A lysine stands beside two phenylalanines on the cupin type-1 domain of peach auxin-binding protein ABP19b, placing a positive charge at the edge of a hydrophobic surface. This is the target site, and the binder is a nanobody.

Target sequence: SGLGIAGNTTNIFKAAVTPAFAAQFPGVNGLGISLARLDLGPGGVVPFHTHPGASEVLLVVQGTIIAGFVASDNTPYLKTLKKGDIIVFPQGLLHFQVNGGDTPAIAFPSFSSPSPGLQIVDFALFKNDLATELIAQTTLLDAPQIK

Starting nanobody: QVQLQESGGGLVQPGGSLRLSCAASGFTFRDYDMYWVRQAPEKGLEWVSTILSGGKRKYYKDSVKGRFTVSRDNAKNTLYLQMNSLKPEDAAQYYCAKPKDEEYGYFQVGPENLYRGQGTQVTVSS

Co-folded model of the target and the binder:
Amino acid sequence: SGLGIAGNTTNIFKAAVTPAFAAQFPGVNGLGISLARLDLGPGGVVPFHTHPGASEVLLVVQGTIIAGFVASDNTPYLKTLKKGDIIVFPQGLLHFQVNGGDTPAIAFPSFSSPSPGLQIVDFALFKNDLATELIAQTTLLDAPQIK
Amino acid sequence: QVQLQESGGGLVQPGGSLRLSCAASGFTFRDYDMYWVRQAPEKGLEWVSTILSGGKRKYYKDSVKGRFTVSRDNAKNTLYLQMNSLKPEDAAQYYCAKPKDEEYGYFQVGPENLYRGQGTQVTVSS
């Protein structure tokens, strides 16, 4: 299966992820690897997220991408990536990608699992049925910030 | 099986208004974020608006902000799009949509990544 067709970045994040995980590419099932294509339009972002199931290596092939992760001691590691540059996101760590230019950017992340998963921080906290008071009790946020 | 049925399209003059509706069934509507997407002739599918499951957080494509309002009635399993100040460039087939992938769906707004209905046509002409 091919990742040669650009994803549609006319969306909320101005970012498209075209996966070649086990669901789309069954040949990787059981082999401990997978791949995707990332397209970032101008102003595009992949917000802070983690891959619970995998570490990730991201290769930039077009444009400029600002990417980084936050280590367990809360130290941020940030890179501005151009064509040919790579960055590693260790499994489970919070990370992000931002289009650093005014033209489309393209990258190909590879994963250490055929099914890396995805957990976006804002959605994990605010896009669910957890009671506001429980979220407030387990974070440093007040109820108005959560609602 | 996810079922979505759009209605409310029609012919209007520039500056006019239309209200689109979408009846949903086959899934627990209130638990899922919903999209409006559109497709003009010779163009790809285009995201227009998203409304989160709780109905309060709403997002819009820049070119429709201030003119379009998305809403939902979770008790009636119905999604709405109020379109005001319509322009010729808004003419398209409009679809309500639900992402197929619960993890990556916000990054996947292509025809193979969405459940959608047959759509409803919006035509804007003088």

All structures and binding effects here are computed, not measured, and may be mistaken. Numbering runs sequentially along each chain, without an antibody scheme. Each candidate mutates the parent, meaning the best binder so far.

At the start, the binder's CDR3 lays Y104, Y106 and F107 across the hydrophobic surface. Its D33, in CDR1, forms a salt bridge with the lysine, target K127, while its framework meets target N8 and T10.

Does E103→I + Y106→H make the binder stick better to the target?

Result: No, predicted binding stays roughly where it was, and the parent is kept. In CDR3, I103 touches target L118 instead of G117. H106 retains the tyrosine's contacts with target I12, F13 and F123 but loses its hydrogen bond to K127, which may therefore be dispensable.

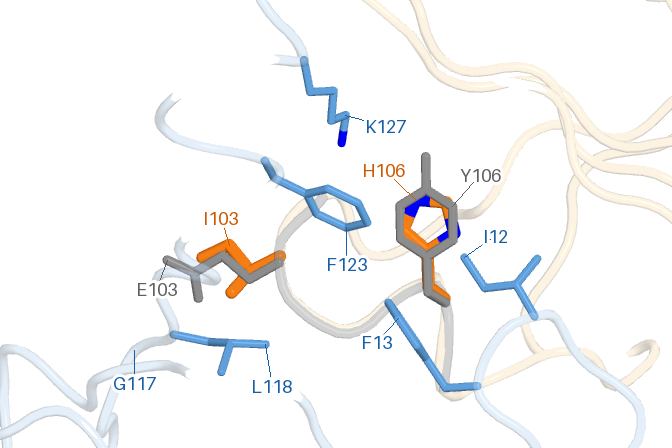
E103→I and Y106→H near target F13, L118, F123 and K127, with old side chains gray, new ones orange and target residues blue. Each close-up shows one of several predicted models, with close polar atoms joined by dashes; some don't hold up in repeat predictions, and the text doesn't count them.

What happens to binding in the Y104→T + Y106→M + F107→W variant?

Result: It likely falls sharply, so the parent stays. The parent's three rings cover target residues including F13, V17, F21 and L118. The candidate cannot be placed reliably on the target. Removing two rings and enlarging the third plausibly spoils the fit.

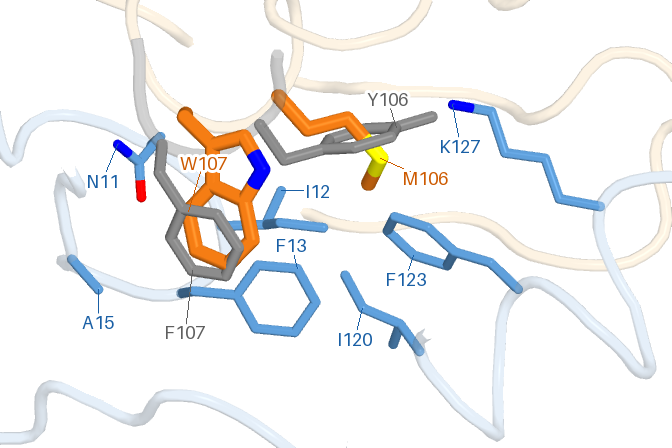
Y106→M and F107→W beside target I12, F13, I120 and F123.

Is the D33→Y + Y104→I variant a stronger binder?

Result: No, it is predicted to be far weaker and is dropped. Tyrosine cannot reproduce the salt bridge to target K127, and isoleucine lacks the ring and hydroxyl with which Y104 meets target F21, H51 and G117. Either loss could matter, but no dependable binding arrangement emerges to examine.

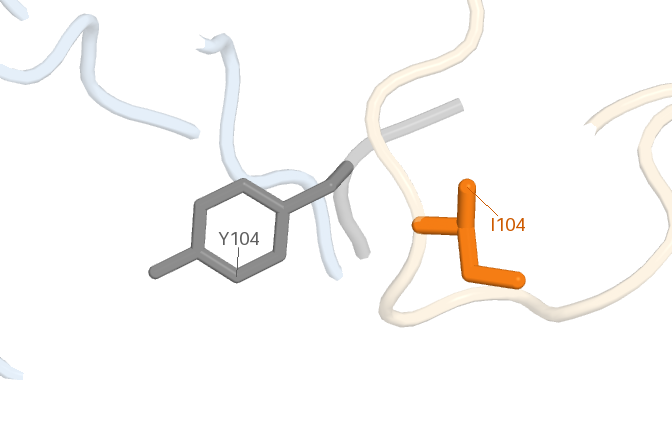
Y104→I, with the old binder laid onto the new pose and no target residue close enough to draw.

Does R30→S + Y106→F improve binding?

Result: No, modelled binding is slightly worse, and the parent stands. Binder position 30, in CDR1, has no lasting target contact either way. F106 keeps the tyrosine's packing but has no hydroxyl to bond with target K127. Binder Y104 also loses its bond to target H51, so small polar losses may explain the dip.

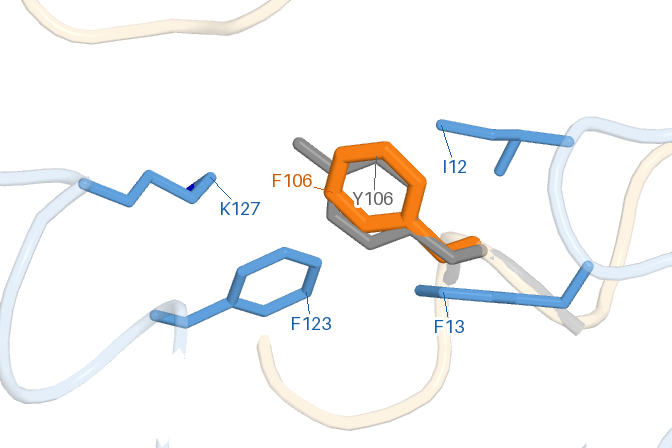
Y106→F among target I12, F13, F123 and K127.

What happens to binding with Y104→W + Y106→P?

Result: It likely goes up, and this candidate becomes the parent. W104 gives up the tyrosine's hydrogen bonds but rests against target V17, F21, H51 and L118. P106 keeps target F13 and F123 while releasing I12 and K127. The broad indole may suit this mostly nonpolar patch, and proline may stiffen the loop, though their contributions cannot be separated.

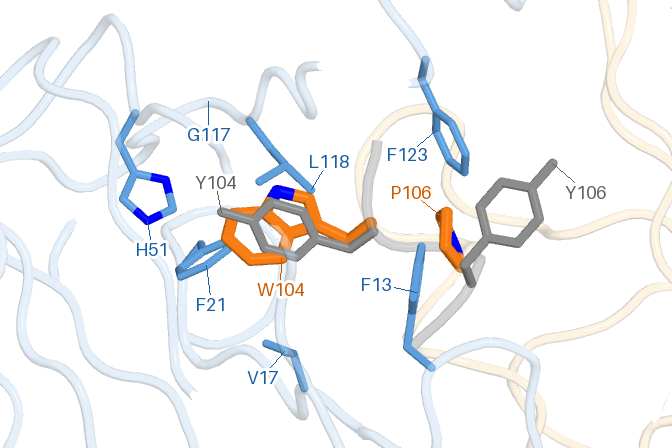
Y104→W and Y106→P against target F13, V17, F21, H51 and F123.

Is the R57→Q + Q108→L variant a stronger binder?

Result: No, it is expected to bind about as well and is not kept. In CDR2, Q57 only grazes target F126 and loses arginine's hydrogen bonds to the Q145 and I146 backbone. In CDR3, L108 trades a bond to the target's V17 backbone for nonpolar contact with P19. These changes may offset each other.

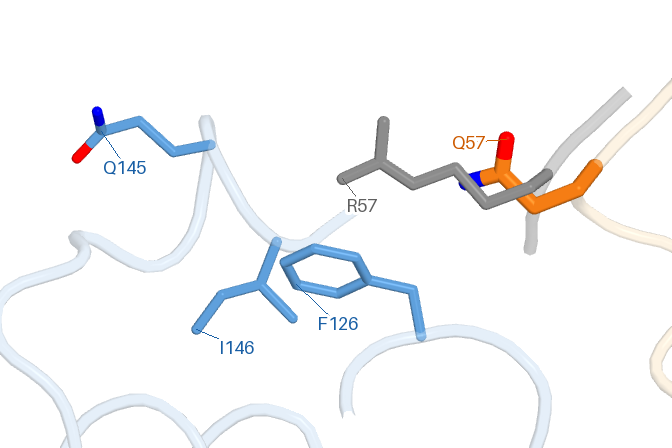
R57→Q near target F126, Q145 and I146.

Does W104→F + G110→E tighten the binder's hold?

Result: No, predicted binding is worse, so the parent remains. F104 reaches all of tryptophan's target neighbours, plus G117, and E110 adds a hydrogen bond to the target's N8 backbone. However, binder W47 loses its backbone bond with target T10. That loss or the smaller ring could be responsible.

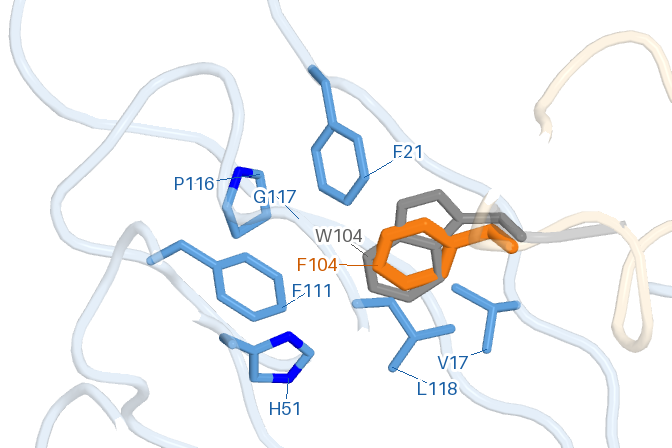
W104→F among target V17, F21, H51 and L118.

What happens to binding in the L52→S variant?

Result: It likely rises slightly, giving a new parent. In CDR2, leucine touches target F123 and K127, whereas serine touches only K127. A small polar group may sit more comfortably beside the charged lysine. A salt bridge also returns between binder D62 and target K14, but the contacts offer no clear cause.

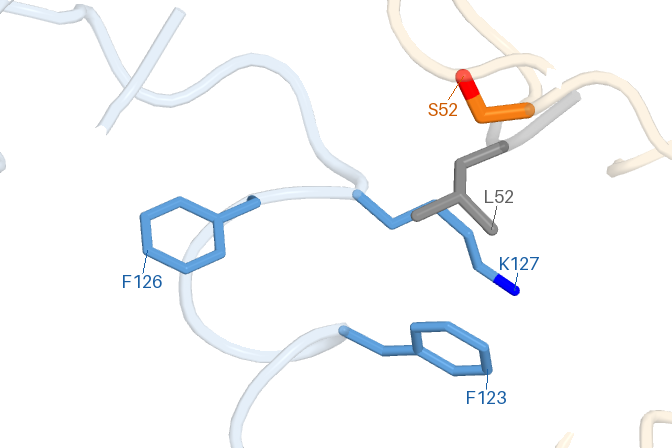
L52→S beside target F123, F126 and K127.

Is the D33→Y + G110→N variant a stronger binder?

Result: No, the prediction is that it is probably weaker, and it is set aside. Y33 still lies against target K127 but cannot pair with its charge. N110 gains a hydrogen bond to the target's N8 backbone, perhaps too little to compensate.

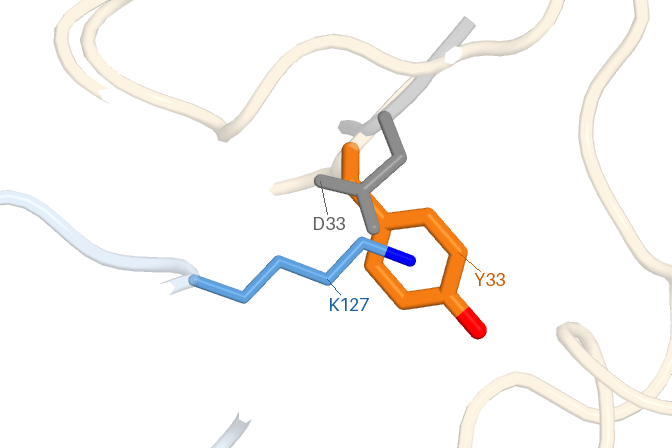
D33→Y next to target K127.

Does V109→I + G110→D make the binder stick better?

Result: Yes, computed binding improves, and both CDR3 mutations are carried forward. I109 meets target N8 and N11 as valine does, while D110 only brushes G7 and N8. Elsewhere, binder Y59 gains contact with target K127. Isoleucine may fill the space better, or replacing glycine may steady the loop, but the contacts explain little.

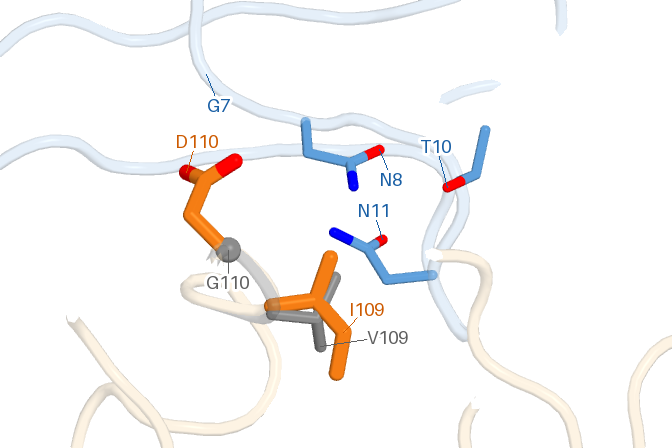
V109→I and G110→D along target G7, N8, T10 and N11.

What happens to binding with R57→T + P106→F?

Result: It likely slips a little, leaving the parent in place. T57 keeps arginine's hydrogen bond to the target's F126 backbone but loses the one to I146. F106 adds contact with target I12 and K127, while binder I109 loses its packing against target N8 and N11. The bulky ring may shift the loop.

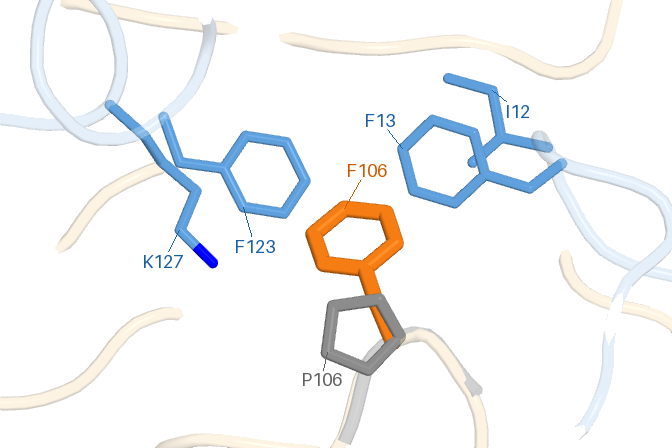
P106→F among target I12, F13, F123 and K127.

Is the Y32→S + R57→T + N113→Y variant a stronger binder?

Result: Yes, it is predicted to be stronger and becomes the parent. Binder position 32, in CDR1, has no steady partner before or after. T57 again holds target F126 and K127 while releasing I146. In CDR3, Y113 lies against target P19, where asparagine has no stable contact. This comparison cannot assign the gain to any one mutation.

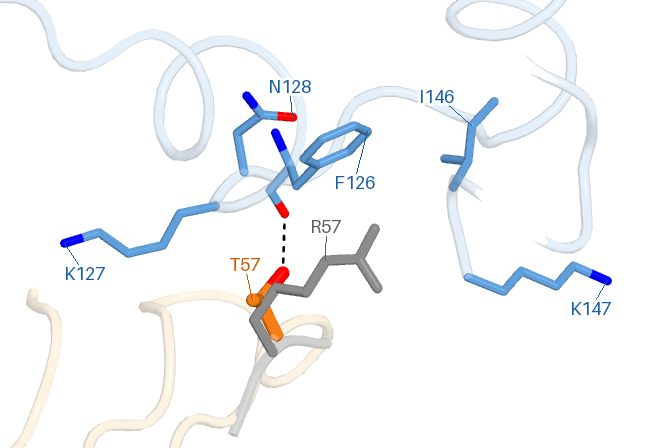
R57→T near target F126, K127 and I146.

Does the reversal Y113→N improve binding?

Result: No, modelled binding stays roughly level, and Y113 is retained. The contact with target P19 disappears at little apparent cost. This suggests that the preceding gain owes more to Y32→S, R57→T or the two together.

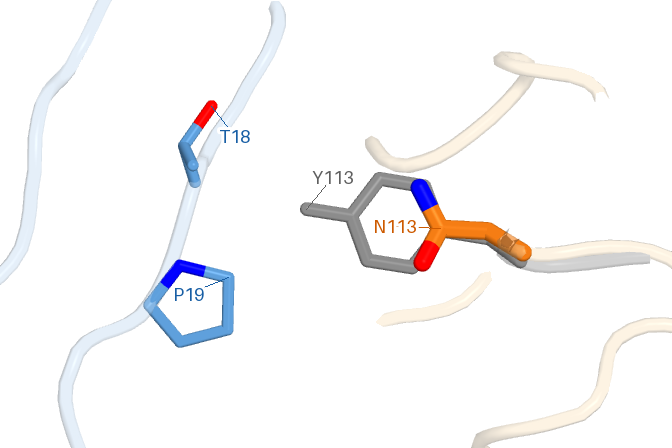
Y113→N beside target T18 and P19.

What happens to binding in the Y59→E + W104→L variant?

Result: It likely drops steeply, and the parent stays. In CDR2, E59 keeps target I12 but loses the tyrosine's contacts with F123 and K127. L104 touches target V17 and P19, leaving F21, H51, G117 and L118. Both mutations remove aromatic surface, a plausible cost at such a hydrophobic site.

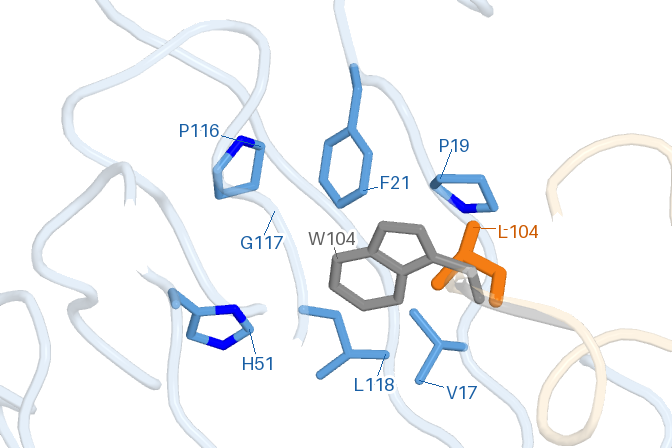
W104→L near target V17, P19, F21, H51 and L118.

Is the K56→S + P106→F variant a stronger binder?

Result: No, it is computed to be weaker and is discarded. In CDR2, K56 hydrogen-bonds to the target's L130 backbone, whereas the shorter serine bonds to N128 and D129. F106 again adds target I12 and K127. Losing lysine's reach or proline's rigidity may outweigh these new contacts.

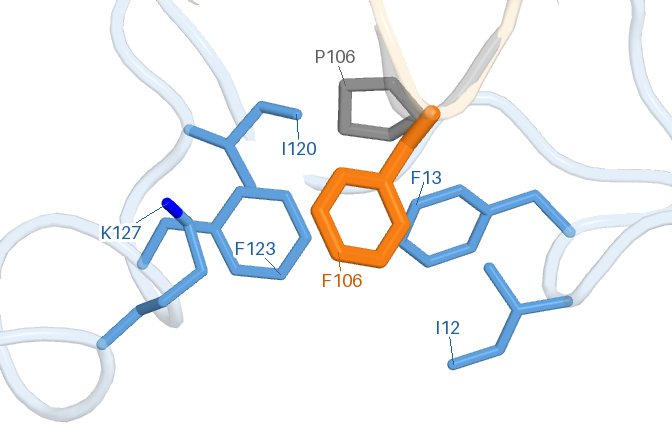
P106→F beside target I12, F13, I120, F123 and K127.

Does G54→K help the binder stick?

Result: No, predicted binding is about the same, so glycine stays. This CDR2 position goes from skimming target D129 to resting against it. Despite the opposite charges, no salt bridge appears, and water may screen much of the attraction.

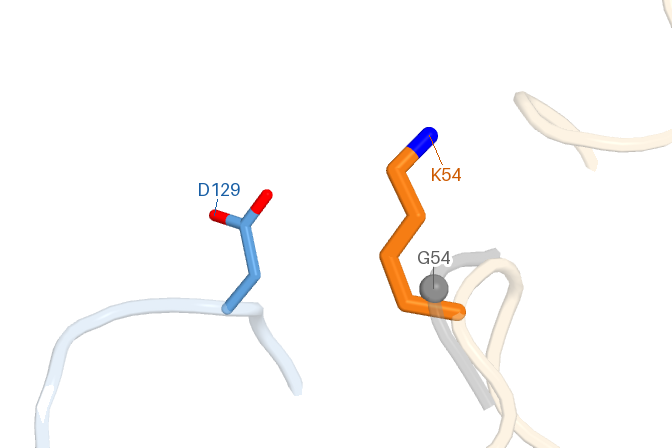
G54→K next to target D129.

What happens to binding with K56→S + Y113→N?

Result: It likely goes down, and the parent is unchanged. S56 again exchanges the bond to target L130 for bonds to N128 and D129, and N113 lets go of target P19. Since Y113→N alone is about neutral, K56→S is the likelier cause, suggesting that lysine's length or charge matters here.

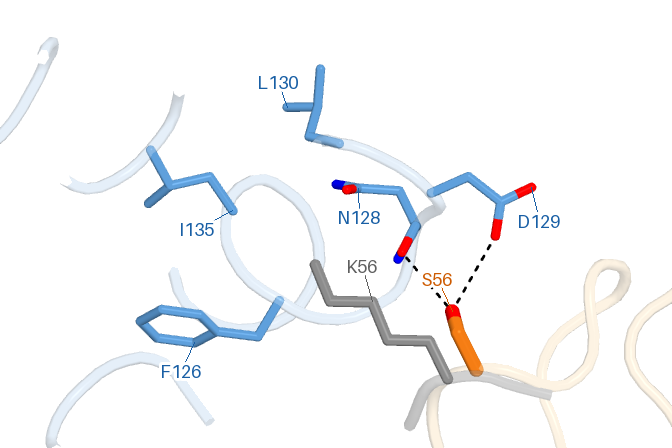
K56→S near target N128, D129 and L130.

Is the Y59→D + I109→N variant a stronger binder?

Result: No, it is expected to be much weaker and is not adopted. D59 loses contact with target F123 and forms a salt bridge to K127, while binder D33 loses its own. N109 adds a bond to the target's T10 backbone, but framework L45 loses its bonds to target N8 and T10. The new polar contacts seem to displace existing ones while sacrificing hydrophobic surface.

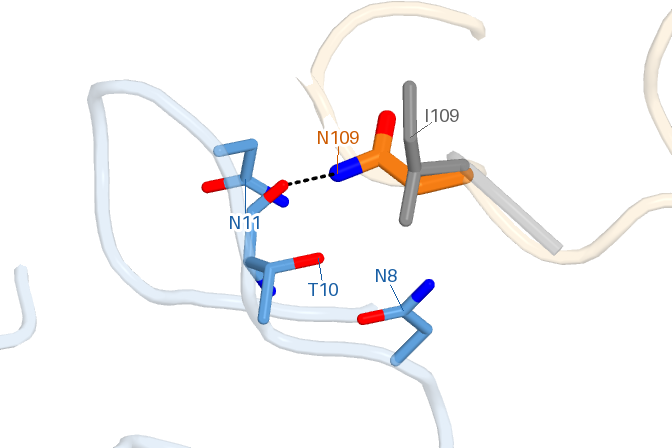
I109→N beside target N8, T10 and N11.

Does P106→V + F107→W make the binder stick better?

Result: No, predicted binding is far worse, and the parent is kept. V106 touches target F13 and F123 as proline does. W107 keeps the backbone bond with target V17 and most of phenylalanine's neighbours, losing P47. Such modest changes do not explain the large drop, though a crowded indole or a looser loop might.

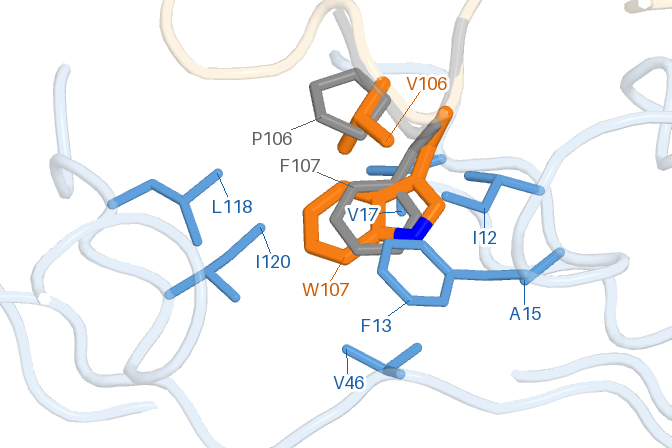
P106→V and F107→W among target F13, A15, V17, V46 and I120.

The best design overall carries Y32→S + L52→S + R57→T + Y104→W + Y106→P + V109→I + G110→D + N113→Y. It is predicted to bind far better than the starting nanobody, with a confidently modelled interface.

Final sequence: QVQLQESGGGLVQPGGSLRLSCAASGFTFRDSDMYWVRQAPEKGLEWVSTISSGGKTKYYKDSVKGRFTVSRDNAKNTLYLQMNSLKPEDAAQYYCAKPKDEEWGPFQIDPEYLYRGQGTQVTVSS

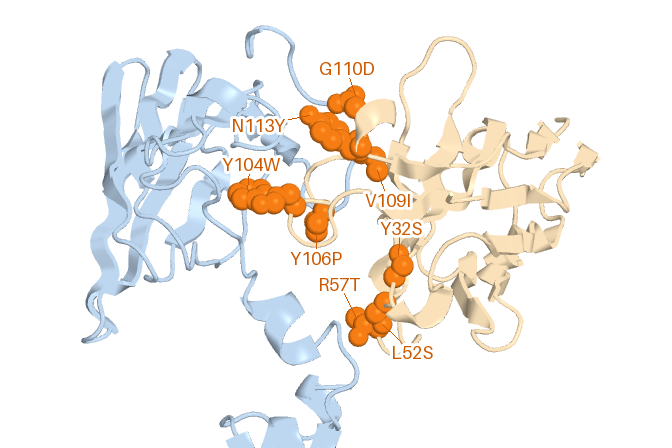
The final complex, with the target pale blue, the binder pale orange and side chains that differ from the start as orange spheres.

The predictions favor a binder with an aromatic CDR3 core: tryptophan at 104 against target V17, F21, H51 and L118, and phenylalanine at 107 among target F13, V46 and I120. Between them, compact proline at 106 appears to suit target F13 and F123. Along target N8 to I12, the favored design pairs isoleucine at 109 with aspartate at 110 and preserves the backbone bonds of framework L45 and W47.

Around target K127, the predictions favor aspartate at binder position 33 for the salt bridge, tyrosine at 59 for packing and, slightly, serine at 52. Threonine fits at 57, and lysine at 56 reaches the target's L130 backbone. Binder positions 54 and 113 appear more tolerant.

The changes to avoid are nonaromatic residues at binder position 104, tryptophan at 107, acids at 59, tyrosine at 33, serine at 56 and, more mildly, phenylalanine at 106. Each appears only alongside other mutations, so its individual cost is inferred. Overall, the predictions favor keeping the hydrophobic surface covered with well-fitting rings over adding polar contacts at their expense.